A tryptophan on a loop, with a phenylalanine as its neighbour, is the landmark of this site on the target, a peptidase inhibitor of family I36 from Streptomycetaceae.

Target sequence: MHGFGYKRAAAAAAATAAGLLLGLAPTSASATSGPIAVDRGDSRCTTAGSLCVFETEWFTGRTALYRDVDTDCVTAPYGILANINMTDRPVTFYKNTDCTGPSTTEPAGNLHSWKSLGPMYSFHA

Starting minibinder, 63 residues: MTKEDKKHYKEVMKKVDKLTAEEVPKKVDFSSLNKSEWKPFVEELKKKGVETPPVFENLPKVQ

That tryptophan is the target's Trp58, and the binder initially surrounds it with Pro25, Phe30, Leu45, Val50 and Pro53. Binder Val55 rests against target Phe54 and Ile84, while binder Trp38 and Phe56 meet target Phe59 and Leu111. All structures and binding changes here are computational predictions, unconfirmed by measurement.

## Trial 1: S31I

As far as predicted binding goes, S31I is highly beneficial. The binder's loop serine only grazes target His112, Ser113 and Trp114, whereas isoleucine makes a main-chain hydrogen bond with Ser113. Binder Asp29 also gains a bond to target Lys115, and Val24 and Val28 reach target Trp58 as Phe30 leaves it. The branched side chain may favor an extended backbone that seats the whole loop. This becomes the current lead.

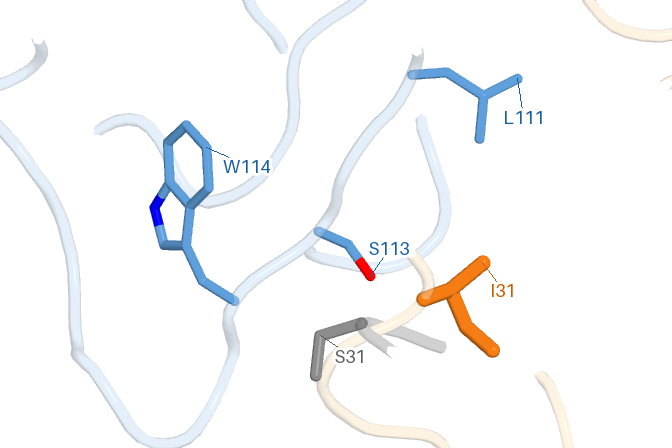
S31I, with the old side chain gray, the new one orange, and target Leu111, Ser113 and Trp114 blue. Here and below, any dashes link polar atoms that lie close in one sampled model; only those that persist from model to model count as bonds in the text.

## Trial 2: V24I

The prediction places V24I level with the current lead. Either side chain leans on target Trp58 from the binder's second helix, so the extra carbon apparently adds little. Valine stays.

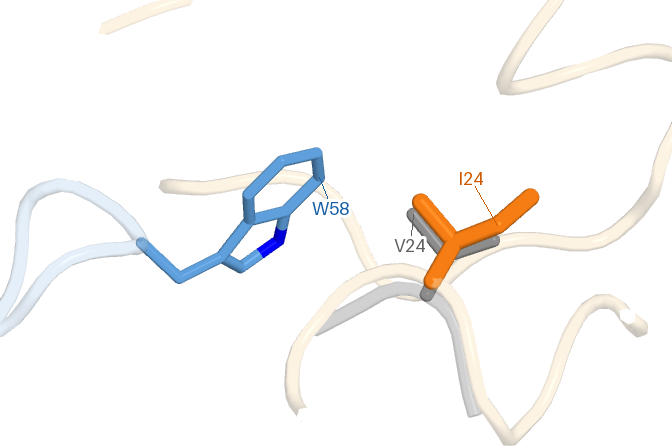
V24I beside target Trp58.

## Trial 3: L33Y

On this prediction, L33Y would make binding much weaker. Leu33, in the binder's strand, lies against target Leu111 and pairs with its backbone. Tyrosine trades both interactions for a backbone bond to target Asn110, and binder Ile31 loses its pairing with target Ser113. The ring probably pushes the segment out of alignment. Leucine stays.

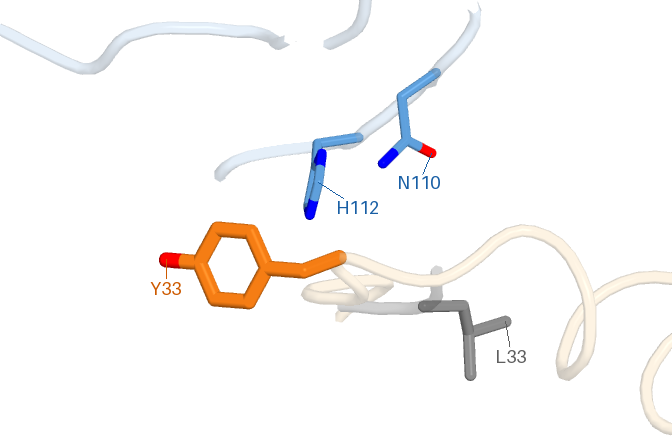
L33Y near target Asn110 and His112, with the old binder laid onto the new pose.

## Trial 4: V55I

For the V55I variant, the computed strength of binding persists. From the fourth helix, isoleucine keeps valine's contacts with target Phe54 and Ile84 and adds Gly41, Cys45 and Thr46. Binder Phe56 and Asn58 lose touch with target Leu111 and Thr46, respectively, perhaps cancelling the gain. The swap is not kept.

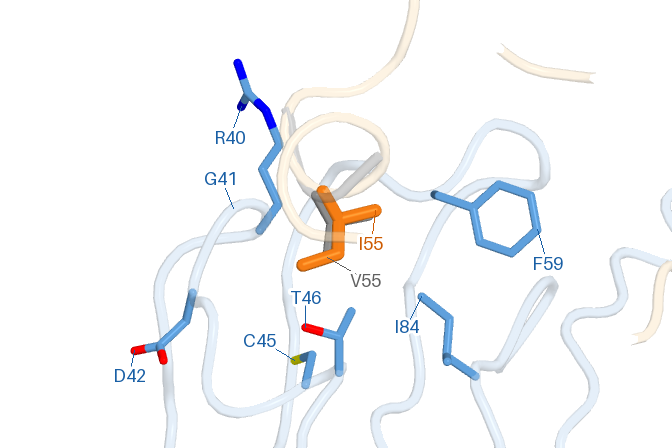
V55I among target Gly41, Cys45, Thr46 and Ile84.

## Trial 5: V55Y

If V55Y is made, binding is expected to be far poorer. Tyrosine retains valine's partners, spreads onto target Arg40, Gly41, Asp42, Cys45 and Phe59, and hydrogen-bonds to the Gly41 backbone, while binder Asn58 leaves target Ser43. I read the wider footprint as crowding of a small hollow. Valine remains.

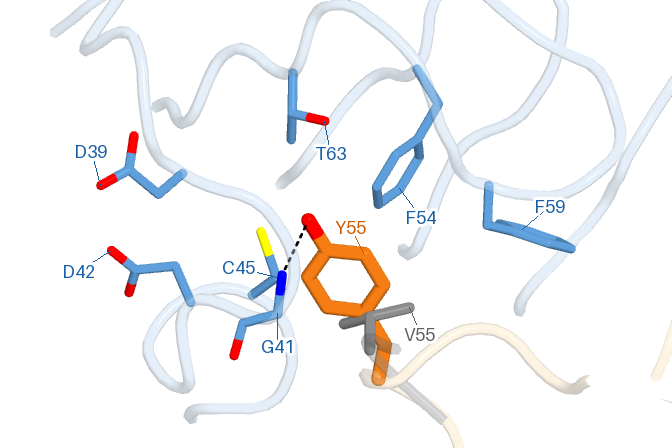
V55Y among target Gly41, Asp42, Cys45, Phe54 and Phe59.

## Trial 6: D29Y

The modelled complex bearing D29Y is likely looser than with the current lead. The binder's loop aspartate hydrogen-bonds to the backbones of target Lys115 and Ser116, and to the serine's side chain. Tyrosine holds only Lys115, and binder Lys26 loses its own bond there. A compact carboxylate seems better suited to these closely spaced donors, and Asp29 stays.

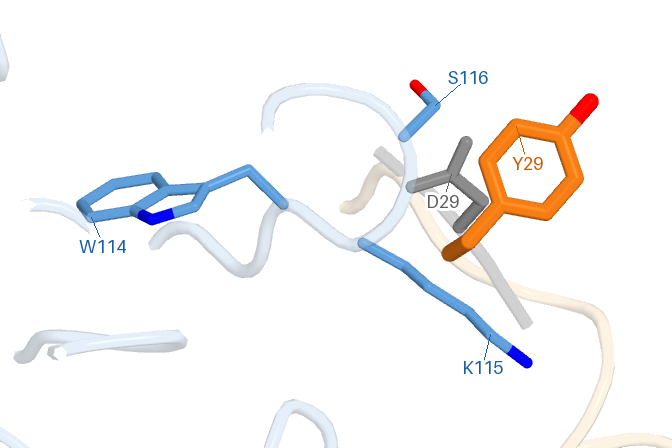
D29Y beside target Trp114, Lys115 and Ser116.

## Trial 7: V28R

For predicted binding, V28R is detrimental. Valine touches target Trp58 from the binder's loop, and arginine does too while reaching Glu57. Despite the opposite charges no salt bridge appears, so there may be little to repay the cost of ordering a long, charged side chain. The swap is dropped.

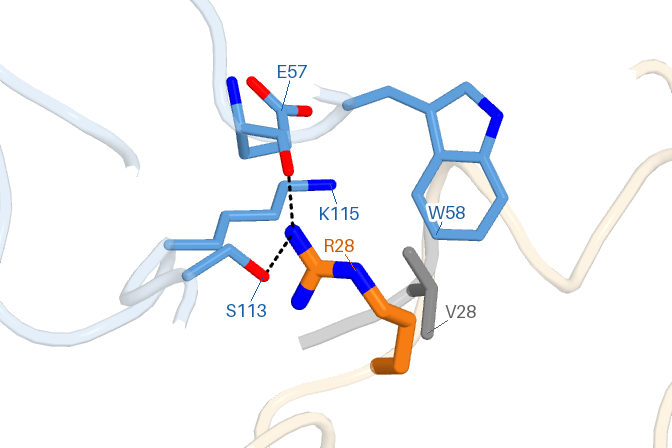
V28R with target Glu57, Trp58, Ser113 and Lys115.

## Trial 8: S32T

The calculation puts S32T below the current lead. Both residues contact target His112 from the binder's strand, but threonine lacks serine's hydrogen bond to target Asn110. A backbone bond to Asn110 also passes from binder Asn34 to Leu33, suggesting that the added methyl disturbs the local geometry. Serine stays.

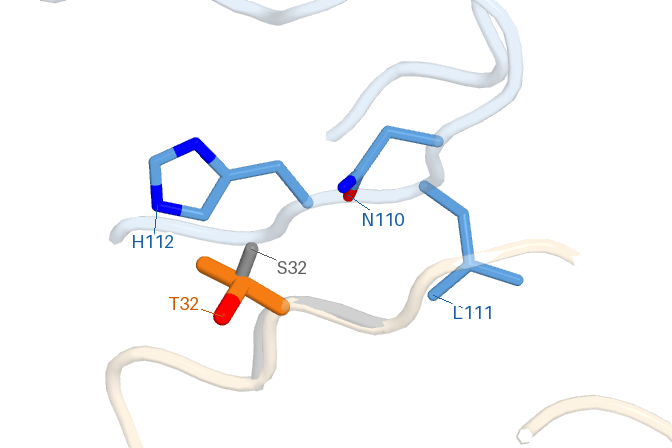
S32T alongside target Asn110, Leu111 and His112.

## Trial 9: P60A and Q63A

Together, P60A and Q63A are predicted to make binding stronger. Pro60, in the binder's fourth helix, only brushes target Thr46 and Met86, and neither the terminal Gln63 nor the new alanines hold a lasting contact. Elsewhere, binder Trp38 gains target Ile84 and Val62 gains Thr46, although Phe56 leaves Leu111 and Asn58 loses its bond to Thr46. Removing proline might let the helix settle differently, but neither swap can be credited alone. Both are carried forward.

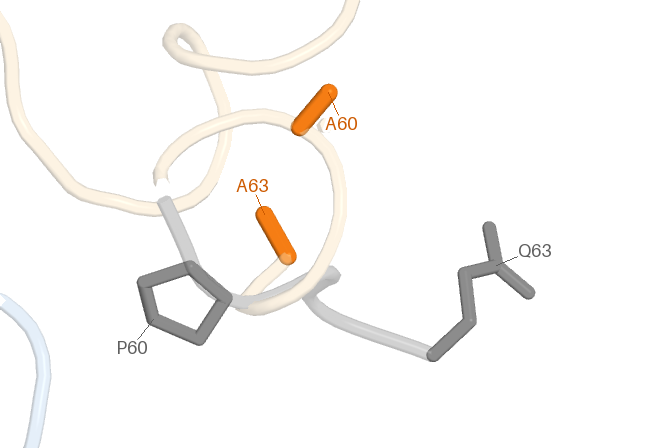
P60A and Q63A, with the old binder laid onto the new pose.

## Trial 10: P53A

With P53A, the expected strength of binding shrinks. Proline and alanine both meet target Trp58 and Phe59, so the contacts do not explain the loss. Proline may stiffen the binder's loop or cover the aromatic rings more fully, and it is retained.

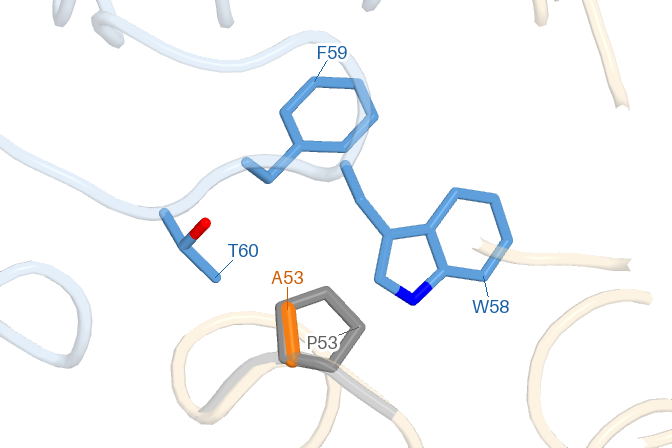
P53A beside target Trp58, Phe59 and Thr60.

## Trial 11: V55A

If V55A is made, predicted binding is poorer. Alanine keeps target Phe54 and gains a main-chain bond with Arg40, but no longer reaches Ile84. It probably underfills the hollow that tyrosine seems to overfill. Valine stays.

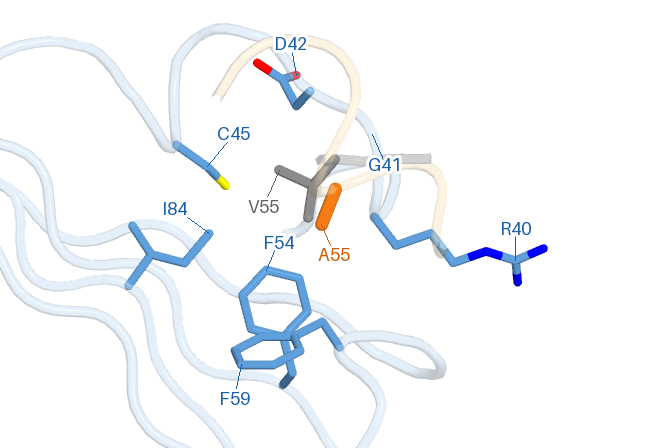
V55A among target Arg40, Phe54 and Ile84.

## Trial 12: L33H and E51K

The complex bearing L33H and E51K is predicted to be much looser than with the current lead. Binder position 51 keeps its backbone bond to target Trp58. His33, however, loses target Leu111 and bonds to Asn110, while binder Ile31 unpairs from target Ser113. The resemblance to L33Y casts suspicion on histidine, though the charge reversal could contribute. Neither swap is kept.

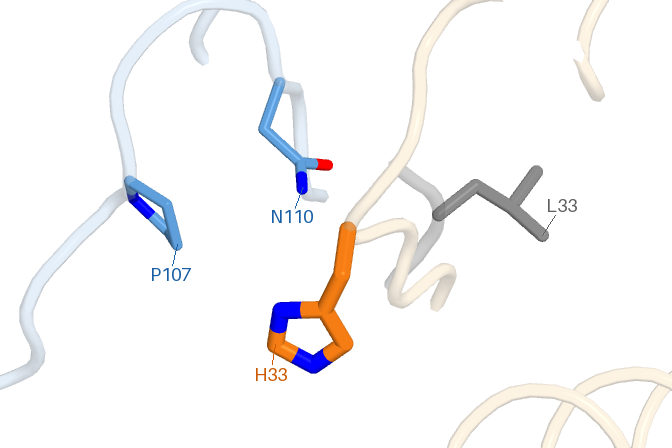
L33H near target Pro107 and Asn110, with the old binder laid onto the new pose.

## Trial 13: P54Q and V55E

As far as computed binding goes, P54Q with V55E is severely detrimental. Binder position 54 shifts from target Arg40 to Gly41. Glu55 bonds to the Gly41 backbone but still faces target Phe54 and Ile84, and binder Trp38 loses Ile84. Burying a carboxylate against nonpolar groups is usually costly, though losing proline at the helix start may matter too. Both are discarded.

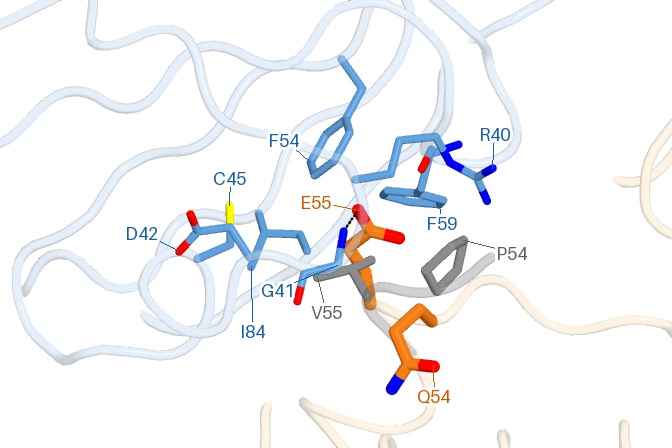
P54Q and V55E with target Arg40, Gly41, Phe54 and Ile84.

## Trial 14: E51Q

Modelling places E51Q level with the current lead. This binder loop residue holds target Trp58 through its backbone either way, which plausibly explains why removing the charge matters little. Glutamate stays.

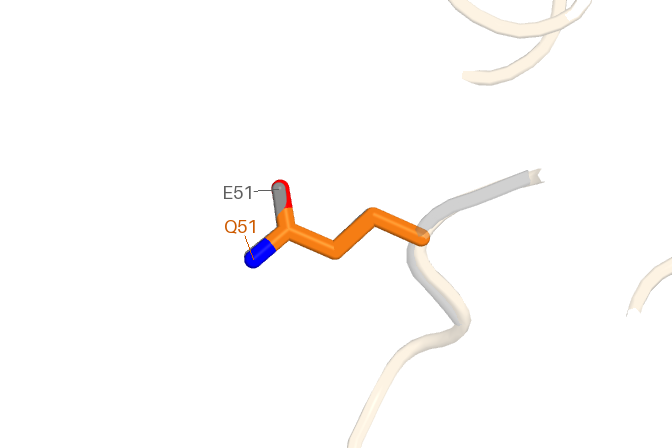
E51Q, with no target residue close enough to draw.

## Trial 15: F30E

On this prediction, F30E would strengthen binding. In the current lead, the loop phenylalanine rests only on target Leu117. Glutamate keeps that contact, adds Trp114, hydrogen-bonds to His112 and pairs with the Ser113 backbone. A polar residue seems to make better use of this strand edge, and the swap is adopted.

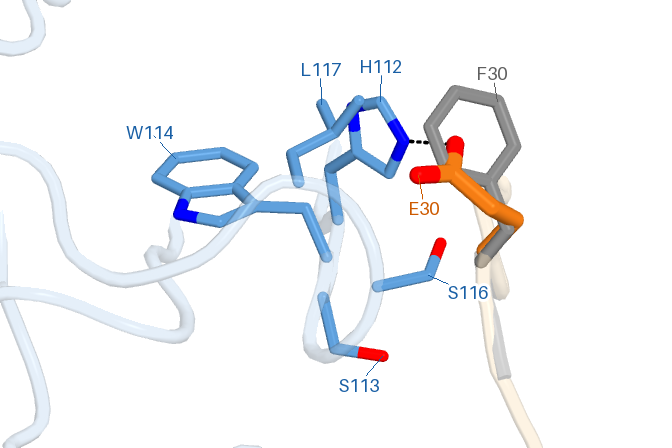
F30E beside target His112, Ser113, Trp114 and Leu117.

## Trial 16: E30Y and L59F

For the variant with E30Y and L59F, modelled binding strength falls. Tyr30 keeps target Leu117 but gives up Trp114 and the bonds to His112 and Ser113. In the binder's fourth helix, the new phenylalanine adds target Thr46 and Ile84 to leucine's contact with Leu111. The lost bonds may outweigh that added surface, but the effects cannot be separated. Neither swap is retained.

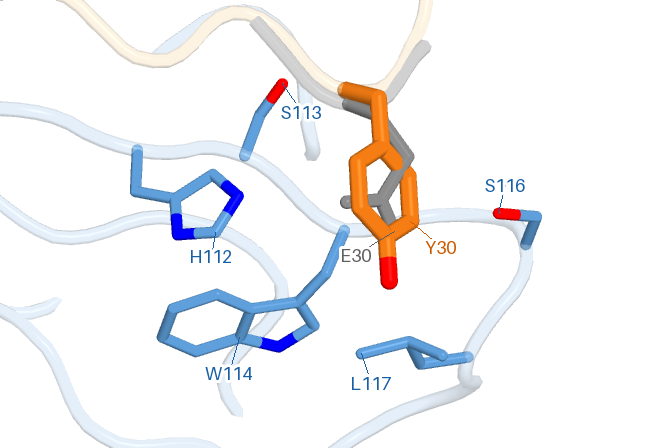
E30Y beside target His112, Ser113, Trp114 and Leu117.

## Trial 17: Y9F

If Y9F is made, binding is expected to be better. Neither residue, in the binder's first helix, keeps contact with the target, and binder Glu30 actually slips off target Trp114 and Leu117. The contacts therefore leave the gain unexplained, although removing the hydroxyl might help the binder's own packing. The swap is kept.

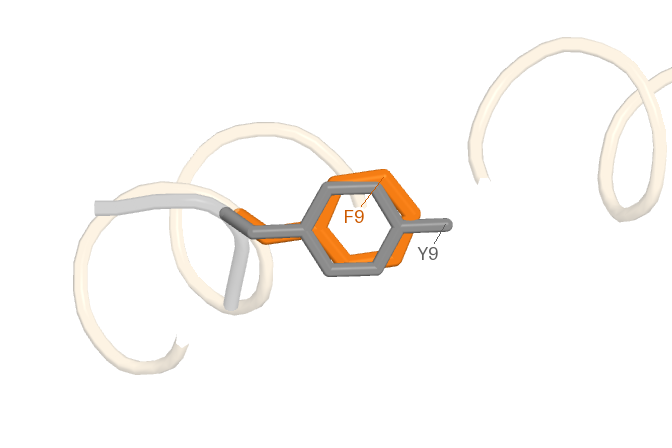
Y9F, with no target residue close enough to draw.

## What this target wants

The best design comes from trial 17 and carries Y9F, F30E, S31I, P60A and Q63A. It is predicted to bind far better than the start, and its modelled interface is a confident one.

Final sequence: MTKEDKKHFKEVMKKVDKLTAEEVPKKVDEISLNKSEWKPFVEELKKKGVETPPVFENLAKVA

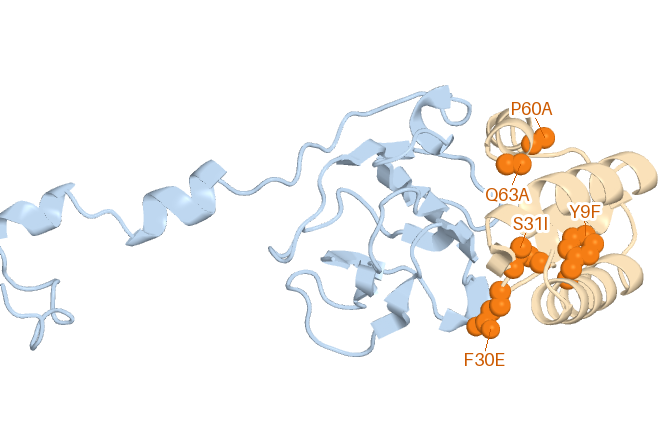
The final complex, with the target pale blue, the binder pale orange and side chains that differ from the start as orange spheres.

The predictions favor a nonpolar collar around target Trp58 and Phe59, built from binder Val24, Pro25, Val28, Leu45, Pro53 and Phe56. Isoleucine is tolerated at 24, while arginine at 28 and alanine at 53 are disfavored. Binder Trp38 covers target Ile84, Met86 and Leu111, and position 55 suits a medium, branched hydrophobe, valine or isoleucine, against target Phe54 and Ile84. Avoid tiny, bulky aromatic and probably charged residues at 55.

They also favor backbone pairing along target Gly109 to Ser113, supported by binder Ile31 and Leu33, with small polar side chains at 29 and 32 and glutamate at 30. Aromatic rings at 29 and 33, and probably 30, are best avoided, as is threonine at 32. Away from the interface, they prefer phenylalanine at 9 and the alanine pair at 60 and 63. Throughout, side chains that fit their space and preserve the backbone pairing fare better in the predictions than those that merely touch more of the target.